Mutating a minibinder against an iron-molybdenum cofactor biosynthesis domain protein

This site poses a mixed chemical problem: an exposed strand offers backbone hydrogen bonds, while hydrophobic side chains and acidic residues lie close together around it. A binder has to cover the greasy surface without leaving buried polar groups unpaired. The target is a dinitrogenase iron-molybdenum cofactor biosynthesis domain-containing protein from Hyphomicrobiales, possibly just one domain of it.

Target sequence: MTGRIDVARVAIGTHSGVRVSEHFGQATRFEIWEVRSEGSRLVETRVNRPACGSGDDRADEIMDASVAAVADCRAVVVARIGECALTRLGKLGILAFETDDTVDDTVRQLAGYAGLFERENT

Starting minibinder, 81 residues: SPELIEKLRKQVELMRNPRIRDRRAGQGSPFLRILLRLVVRVLRERGEISEEEIRRLEAMPDEELERELMRIAEELIRRAQ

Modelled complex:
Amino acid sequence: MTGRIDVARVAIGTHSGVRVSEHFGQATRFEIWEVRSEGSRLVETRVNRPACGSGDDRADEIMDASVAAVADCRAVVVARIGECALTRLGKLGILAFETDDTVDDTVRQLAGYAGLFERENT
Amino acid sequence: SPELIEKLRKQVELMRNPRIRDRRAGQGSPFLRILLRLVVRVLRERGEISEEEIRRLEAMPDEELERELMRIAEELIRRAQ
């Protein structure tokens, strides 16, 4: 049975707060939006940093942190996302989108995506 | 239903400028598949589509599907006015 929701939490990878950016596996900053068909709003900013924070990137550790940072969201939006991340997010039922658009335009477009407001995710 | 037609109208407006990709589906505008579902739902309510026709739409390449769905959707919206 498909459950319907009125608001969807969407994590948007953005370094600047203006444009969607970030490769999901290396994302350091997500804006968390409550997206509705009418009236979406930014509710939280999450800073995502690896525990070690070194000169050498540990891709698996950053990936794990990024997945955890968005685990409570209906969807994630970034500029680029790879197959490994897609597999992990898919197991959690989290939708994944790529765009190079502004954060505001992205939120507006997602508000029109009816699948965002359904809880049946397989 | 008037609510479904309004959803269809809003979806058509959004598809005029799609710049976002649904990576779980692997390609295309996320709005194309929503448009398909909305169009099929309206046509089923009206008894105007068969299961064979639905399968034909679902099998179309995205470029052809978009053109066909936009034509159908605009007609459905016009008929509801």
């Amino acid at each position: 049975m498909t459950g319907r929701i009125d608001v969807a939490r969407v994590a948007i990878g953005t370094h600047s707060g203006v444009r969607v950016s970030e490769h999901f596996g290396q994302a350091t900053r997500f804006e968390i939006w409550e997206v509705r068909s009418e009236g979406s709003r930014l509710v939280e900013t999450r800073v995502n940093r690896p525990a070690c924070g070194s000169g050498d990137d540990r891709a698996d550790e950053i990936m794990d942190a990024s997945v955890a940072a968005v685990a409570d969201c209906r969807a994630v939006v970034v500029a680029r996302i790879g197959e490994c991340a897609l597999t992990r997010l898919g197991k959690l039922g989290i939708l994944a989108f790529e765009t190079d658009d502004t954060v505001d335009d992205t939120v507006r477009q997602l508000a029109g995506y009816a699948g965002l407001f359904e809880r049946e995710n397989t | 239903s008037p609510e479904l037609i309004e959803k269809l109208r809003k979806q058509v407006e959004l598809m005029r400028n799609p710049r976002i990709r649904d990576r779980r589906a692997g390609q295309g505008s996320p709005f194309l598949r929503i448009l398909l579902r909305l169009v099929v739902r309206v046509l089923r309510e009206r008894g105007e589509i068969s299961e064979e026709e639905i399968r034909r739409l679902e099998a179309m390449p995205d470029e052809e599907l978009e053109r066909e769905l936009m034509r159908i959707a605009e007609e459905l919206i016009r008929r509801a006015q």

However plausible they look, all structures and binding effects here are computed, not measured. Each mutant is made from and compared with the parent, the best design so far. Residues cited with numbers of 74 or higher belong to the target, and the rest to the binder.

The first mutant is R23Y. This loop arginine forms salt bridges with E83 and E98, hydrogen-bonds to the backbones of I81 and A96, and rests on L86. The mutation is predicted to destabilize the complex. No reliable pose emerges, but tyrosine presumably cannot replace a positive charge between acidic side chains.

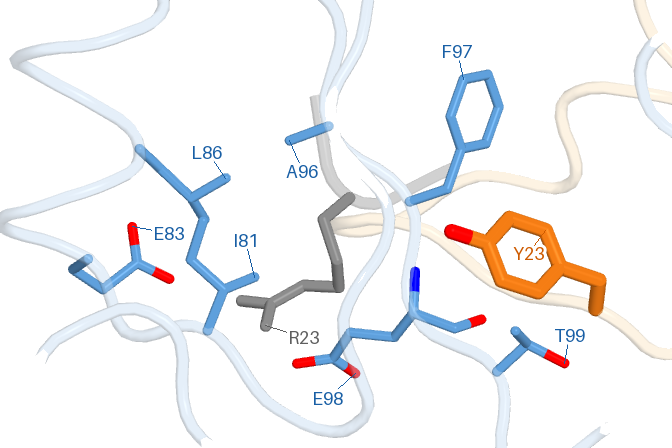
R23Y overlaid on the parent's pose, with the old side chain gray, the new one orange, and target residues including E83 and E98 blue. Dashes in these pictures mark polar contacts in a single prediction; the text goes by what most predictions agree on, which may be fewer bonds.

L14S changes a leucine in helix 1 that only grazes Q109. The mutant is inferior by the score. Its placement is uncertain, and so faint a starting contact does little to explain the loss.

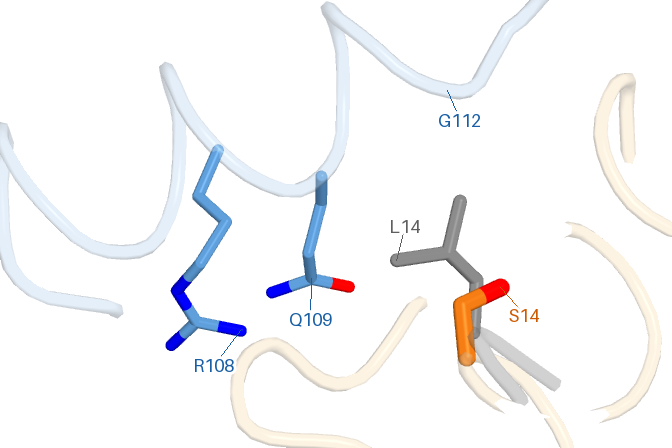
L14S overlaid on the parent's pose, near target R108, Q109 and G112.

D22F/I34V replaces a loop aspartate that brushes A96 and F97, and a helix 2 isoleucine lying against Y113. The modelled interface improves greatly, and this becomes the parent. The binder shifts: F22 packs against F97, V34 just reaches R74, and helix 1 engages, with K10 on Y113, Q11 on L116, and E13 hydrogen-bonded to Y113. Trading a carboxylate for a ring beside F97 plausibly helps, but neither mutation is tested alone.

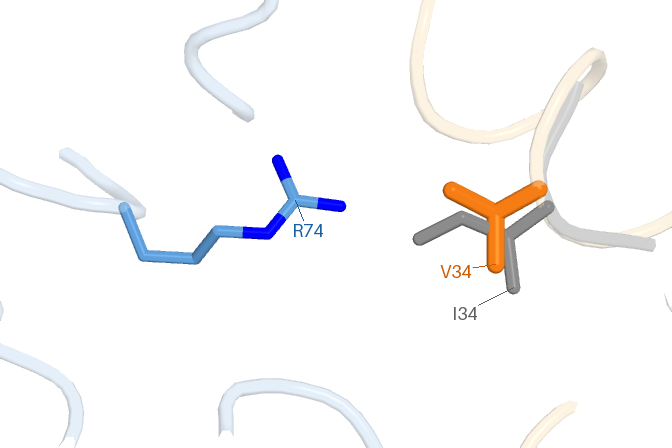
I34V near target R74, with the old binder overlaid on the new pose.

I20V shortens a loop residue nestled among F97, T106, Q109 and L110. It is predicted to destabilize the complex severely. Valine keeps F97 and Q109 but loses the others, and several of helix 1's new contacts disappear. It probably underfills the space between the target's strand and helix.

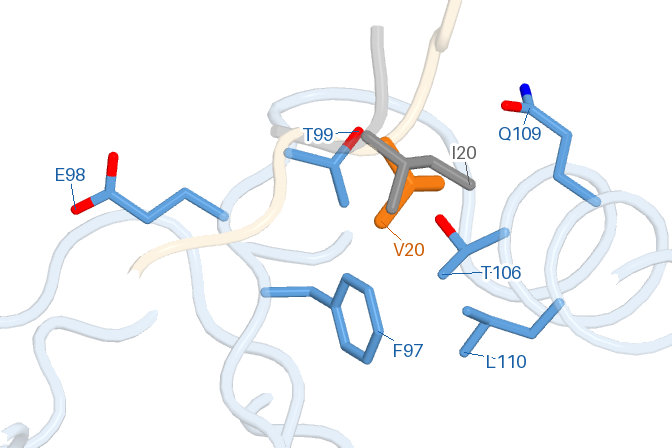
I20V among target F97, T106, Q109 and L110.

K10L/F31W alters the helix 1 lysine on Y113 and a helix 2 phenylalanine that now touches L95 and F97. The modelled interface deteriorates. L10 reaches Y113 and L116, but W31 keeps only L95, and E13 lets go of Y113. Either mutation could be responsible.

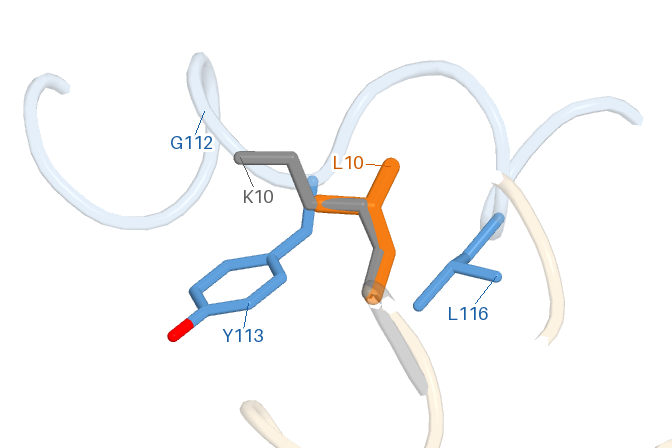
K10L beside target G112, Y113 and L116.

E13P replaces the helix 1 glutamate that hydrogen-bonds to Y113. This mutant is far inferior by the score and has no dependable pose. Proline cannot make that side-chain bond and, lacking a backbone NH, probably disrupts the helix too.

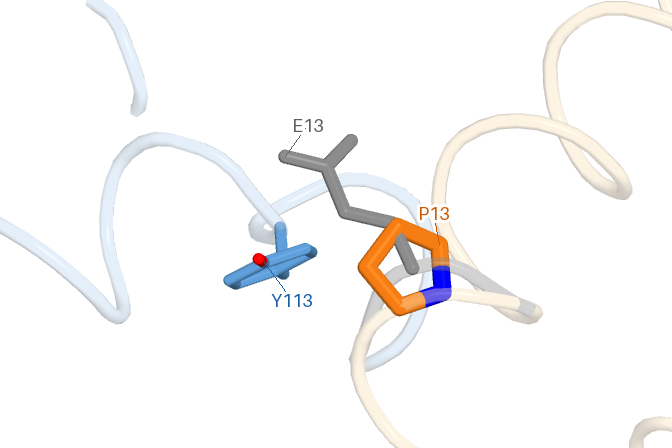
E13P overlaid on the parent's pose, beside target Y113.

R23Y/F31Q changes the arginine bridging E83 and E98 along with the phenylalanine on L95 and F97. The modelled interface deteriorates sharply. Y23 still lies against I81, L86 and E98 but makes none of arginine's salt bridges or hydrogen bonds, and Q31 retains only L95. The lost polar network is a likely contributor, since R23Y alone also scored worse in the starting design.

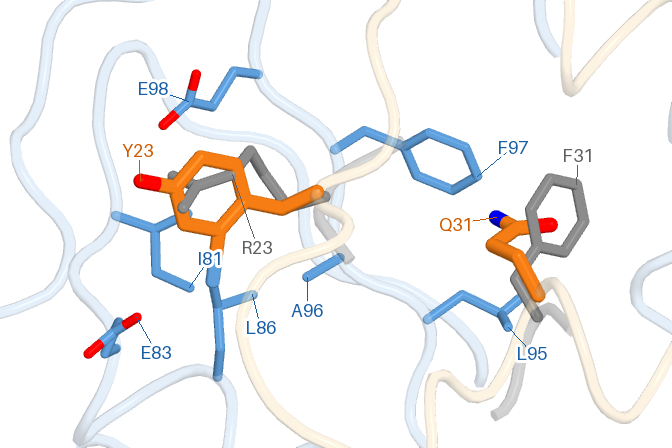
R23Y/F31Q with target I81, E83, L86, L95, F97 and E98.

F22Y adds a hydroxyl to the loop ring resting on F97. It is predicted to stabilize the complex and is carried forward. Y22 stays on F97, R41 gains a salt bridge to E120, and R23 gives up its bridge to E83. The hydroxyl has no evident target partner, so the local contacts do not explain the gain.

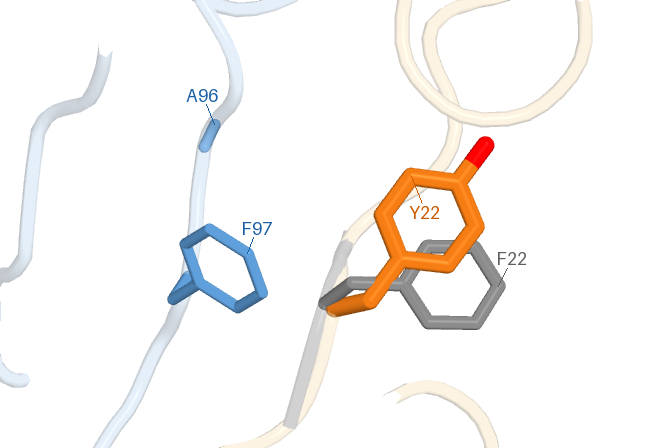
F22Y beside target A96 and F97.

I20V is tried again in this parent, where the isoleucine still touches F97, T106, Q109 and L110. The result is far inferior by the score. Valine picks up T99 but loses T106 and L110, and helix 1 contacts with L116 fall away. Again, the shorter side chain seems to lack reach.

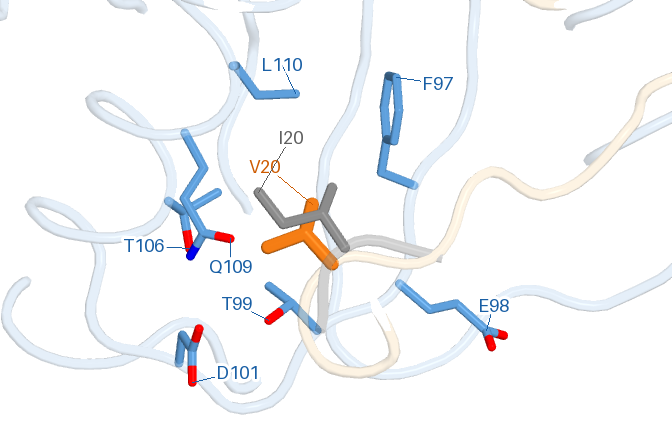
I20V with target F97, T99, T106, Q109 and L110.

I20M puts a longer, unbranched side chain into the same hollow. The modelled interface deteriorates greatly. Methionine touches F97, T99 and L110 but misses T106 and Q109, suggesting that isoleucine's shape matters as well as its hydrophobicity.

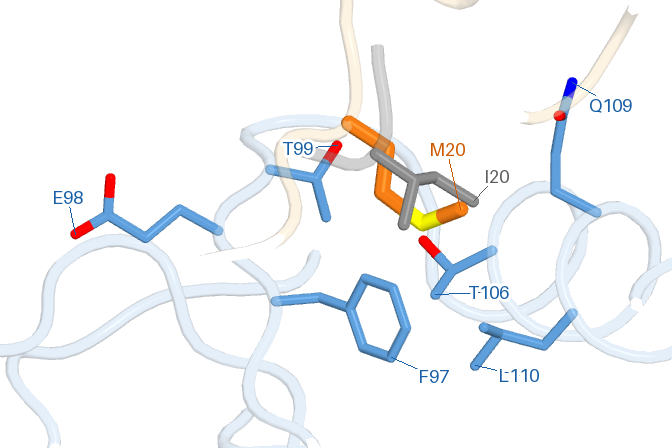
I20M among target F97, T99, T106, Q109 and L110.

G28R changes a loop glycine with no lasting target contact. It is predicted to destabilize the complex strongly. Arginine finds no steady partner either, while K10 and Q11 lose contacts on the target. The effect looks indirect: glycine may allow a loop conformation that arginine disfavors.

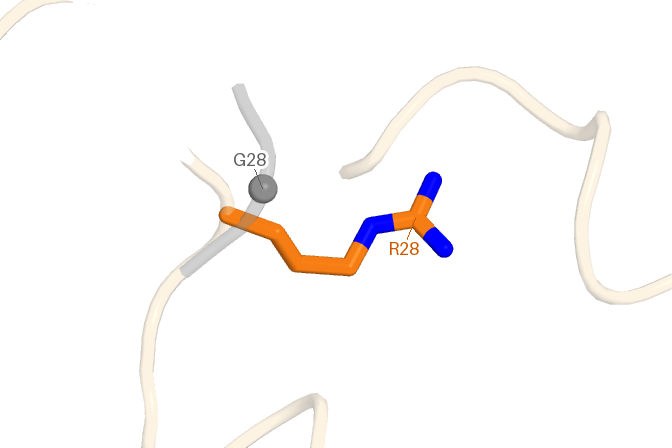
G28R, with the old binder overlaid on the new pose and no target residue near enough to draw.

L14F/N17H alters the leucine now seated against F97, Y113 and L116, and a loop asparagine hydrogen-bonded to Q109. The pair is far inferior by the score. No trustworthy pose is available to distinguish crowding at position 14 from a lost bond at 17.

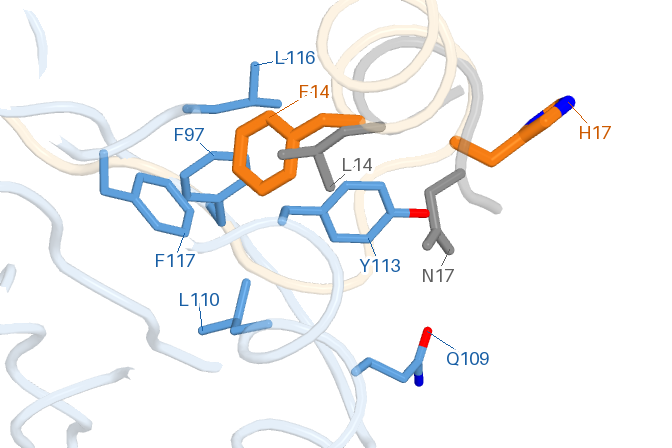
L14F/N17H overlaid on the parent's pose, near target F97, Q109, Y113 and L116.

I20T/R23Q changes the isoleucine between F97 and T106 and the arginine paired with E98. This is predicted to destabilize the complex greatly, and the binder cannot be placed with confidence. Lost hydrophobic bulk and lost charge are both plausible causes.

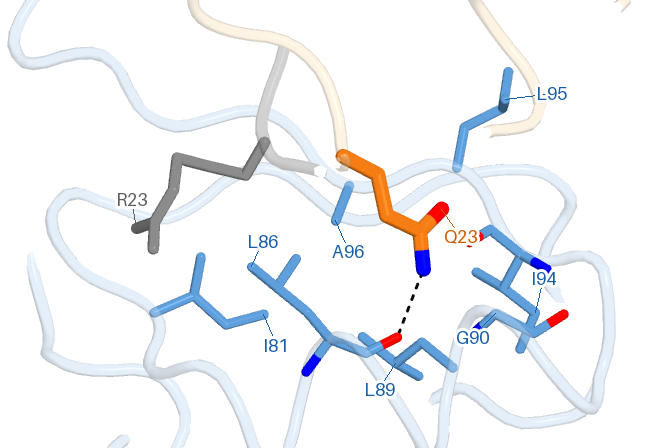
R23Q with target I81, L86, L95 and A96.

L14R puts a charge where leucine meets F97, Y113 and L116. By the score it is far inferior. The pose is unresolved, but burying a guanidinium group in that nonpolar patch would probably be costly.

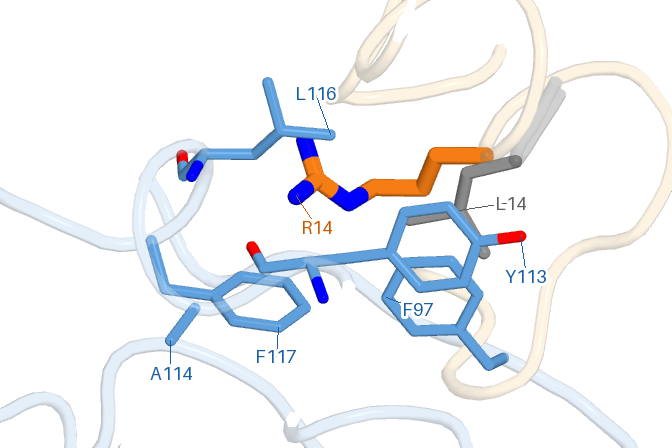
L14R overlaid on the parent's pose, near target F97, Y113 and L116.

L14F, now alone, offers the same patch an aromatic ring. The modelled interface deteriorates severely. F14 touches F97, L110 and Y113, but it, K10 and Q11 all lose L116. The ring likely pushes helix 1 out of position, and it needs no help from N17H to do harm.

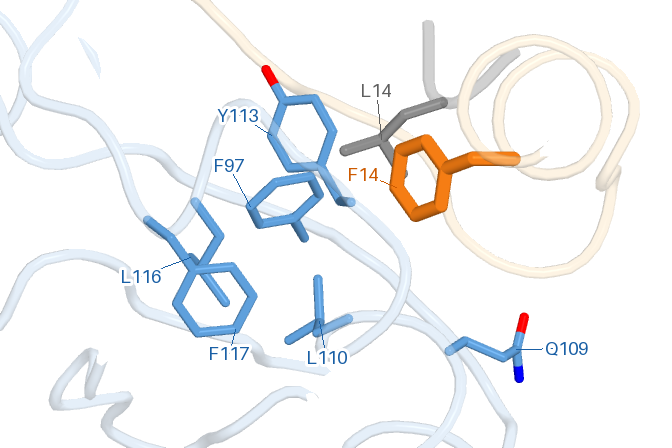
L14F among target F97, L110, Y113 and L116.

R21H replaces a loop arginine that holds E98 through a backbone hydrogen bond and a salt bridge. It is predicted to destabilize the complex substantially. No convincing pose results; histidine, shorter and mostly neutral, is presumably a poor partner for the glutamate.

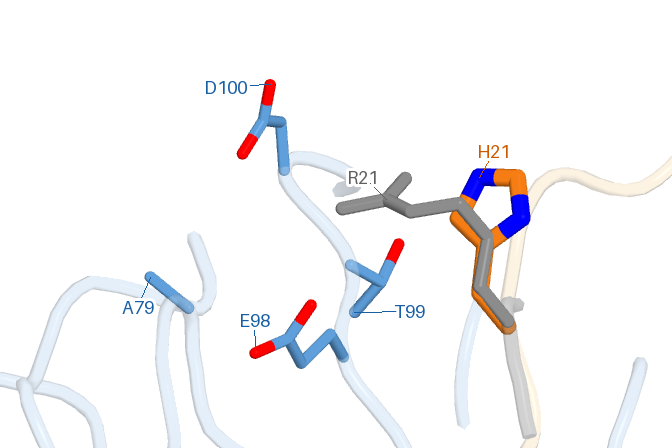
R21H near target A79, E98, T99 and D100.

F31I swaps the helix 2 ring on L95 and F97 for a smaller aliphatic group. The mutant is superior by the score and becomes the parent. I31 keeps only L95. Elsewhere, A25 gains E83, I20 trades L110 for T99, and Q11 and L14 leave L116. A compact hydrophobe may let the loop settle better. Tryptophan and glutamine also kept L95, but they are bulkier or polar, respectively, and appeared only in double mutants.

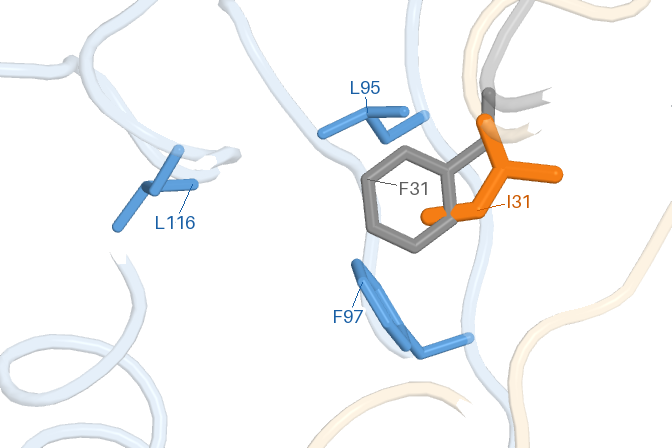
F31I with target L95, F97 and L116.

P30H changes a helix 2 proline lying against G90, G93 and I94. The modelled interface deteriorates sharply. Histidine hydrogen-bonds to R74 and E120, but the binder shifts, taking L14 off F97 and I20 off T99 and T106. The new bonds apparently cannot repay the lost packing.

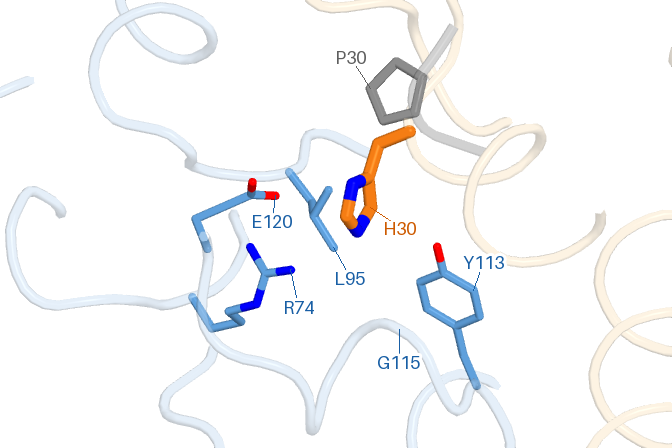
P30H near target R74, L95, Y113 and E120, with the old binder overlaid on the new pose.

P30Q puts a flexible amide in place of the same proline. It is far inferior by the score. Glutamine touches G93 and L95 but loses G90 and I94, suggesting that proline's compact ring better suits this glycine-rich surface.

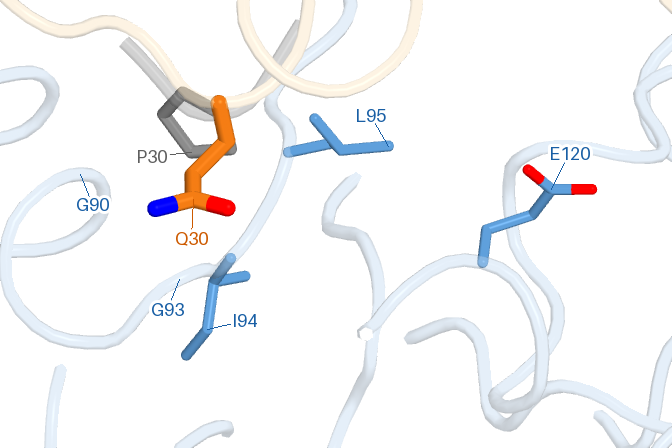
P30Q with target G90, G93, I94 and L95.

The best design overall is D22Y/F31I/I34V relative to the start. It is far superior to the starting design by the score, and its interface is predicted with confidence.

Final sequence: SPELIEKLRKQVELMRNPRIRYRRAGQGSPILRVLLRLVVRVLRERGEISEEEIRRLEAMPDEELERELMRIAEELIRRAQ

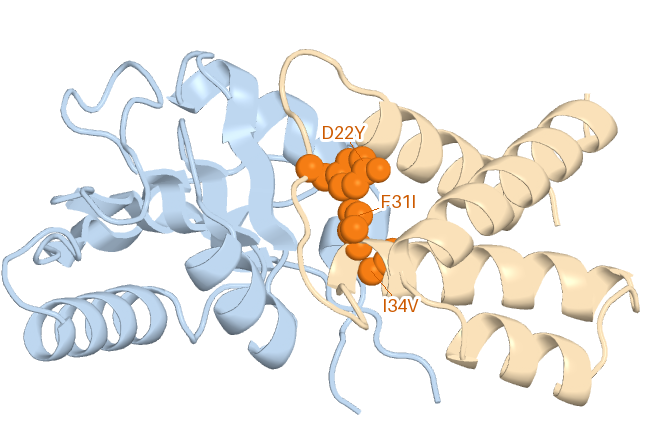
The final complex, with the target pale blue, the binder pale orange, and side chains that differ from the start as orange spheres.

The predictions favor a binder loop that pairs with the target's strand, using the backbones of R19, R21 and R23 against T99, E98 and A96. Arginine suits positions 21 and 23, where it also meets the charge of E98. Around target F97, they favor isoleucine at 20, leucine at 14 and an aromatic residue at 22, preferably tyrosine. On the flanks, they favor glutamate over proline at 13 beside Y113, proline at 30 against G90 and G93, and a compact hydrophobe at 31 on L95. Valine at 34 is retained, though its own contribution is untested.

The same predictions argue against resizing the hydrophobes at 14 and 20, making them polar, removing the arginines beside E98, or replacing G28 with arginine. They also caution against chasing new hydrogen bonds at the rim when the price is the packing at the center.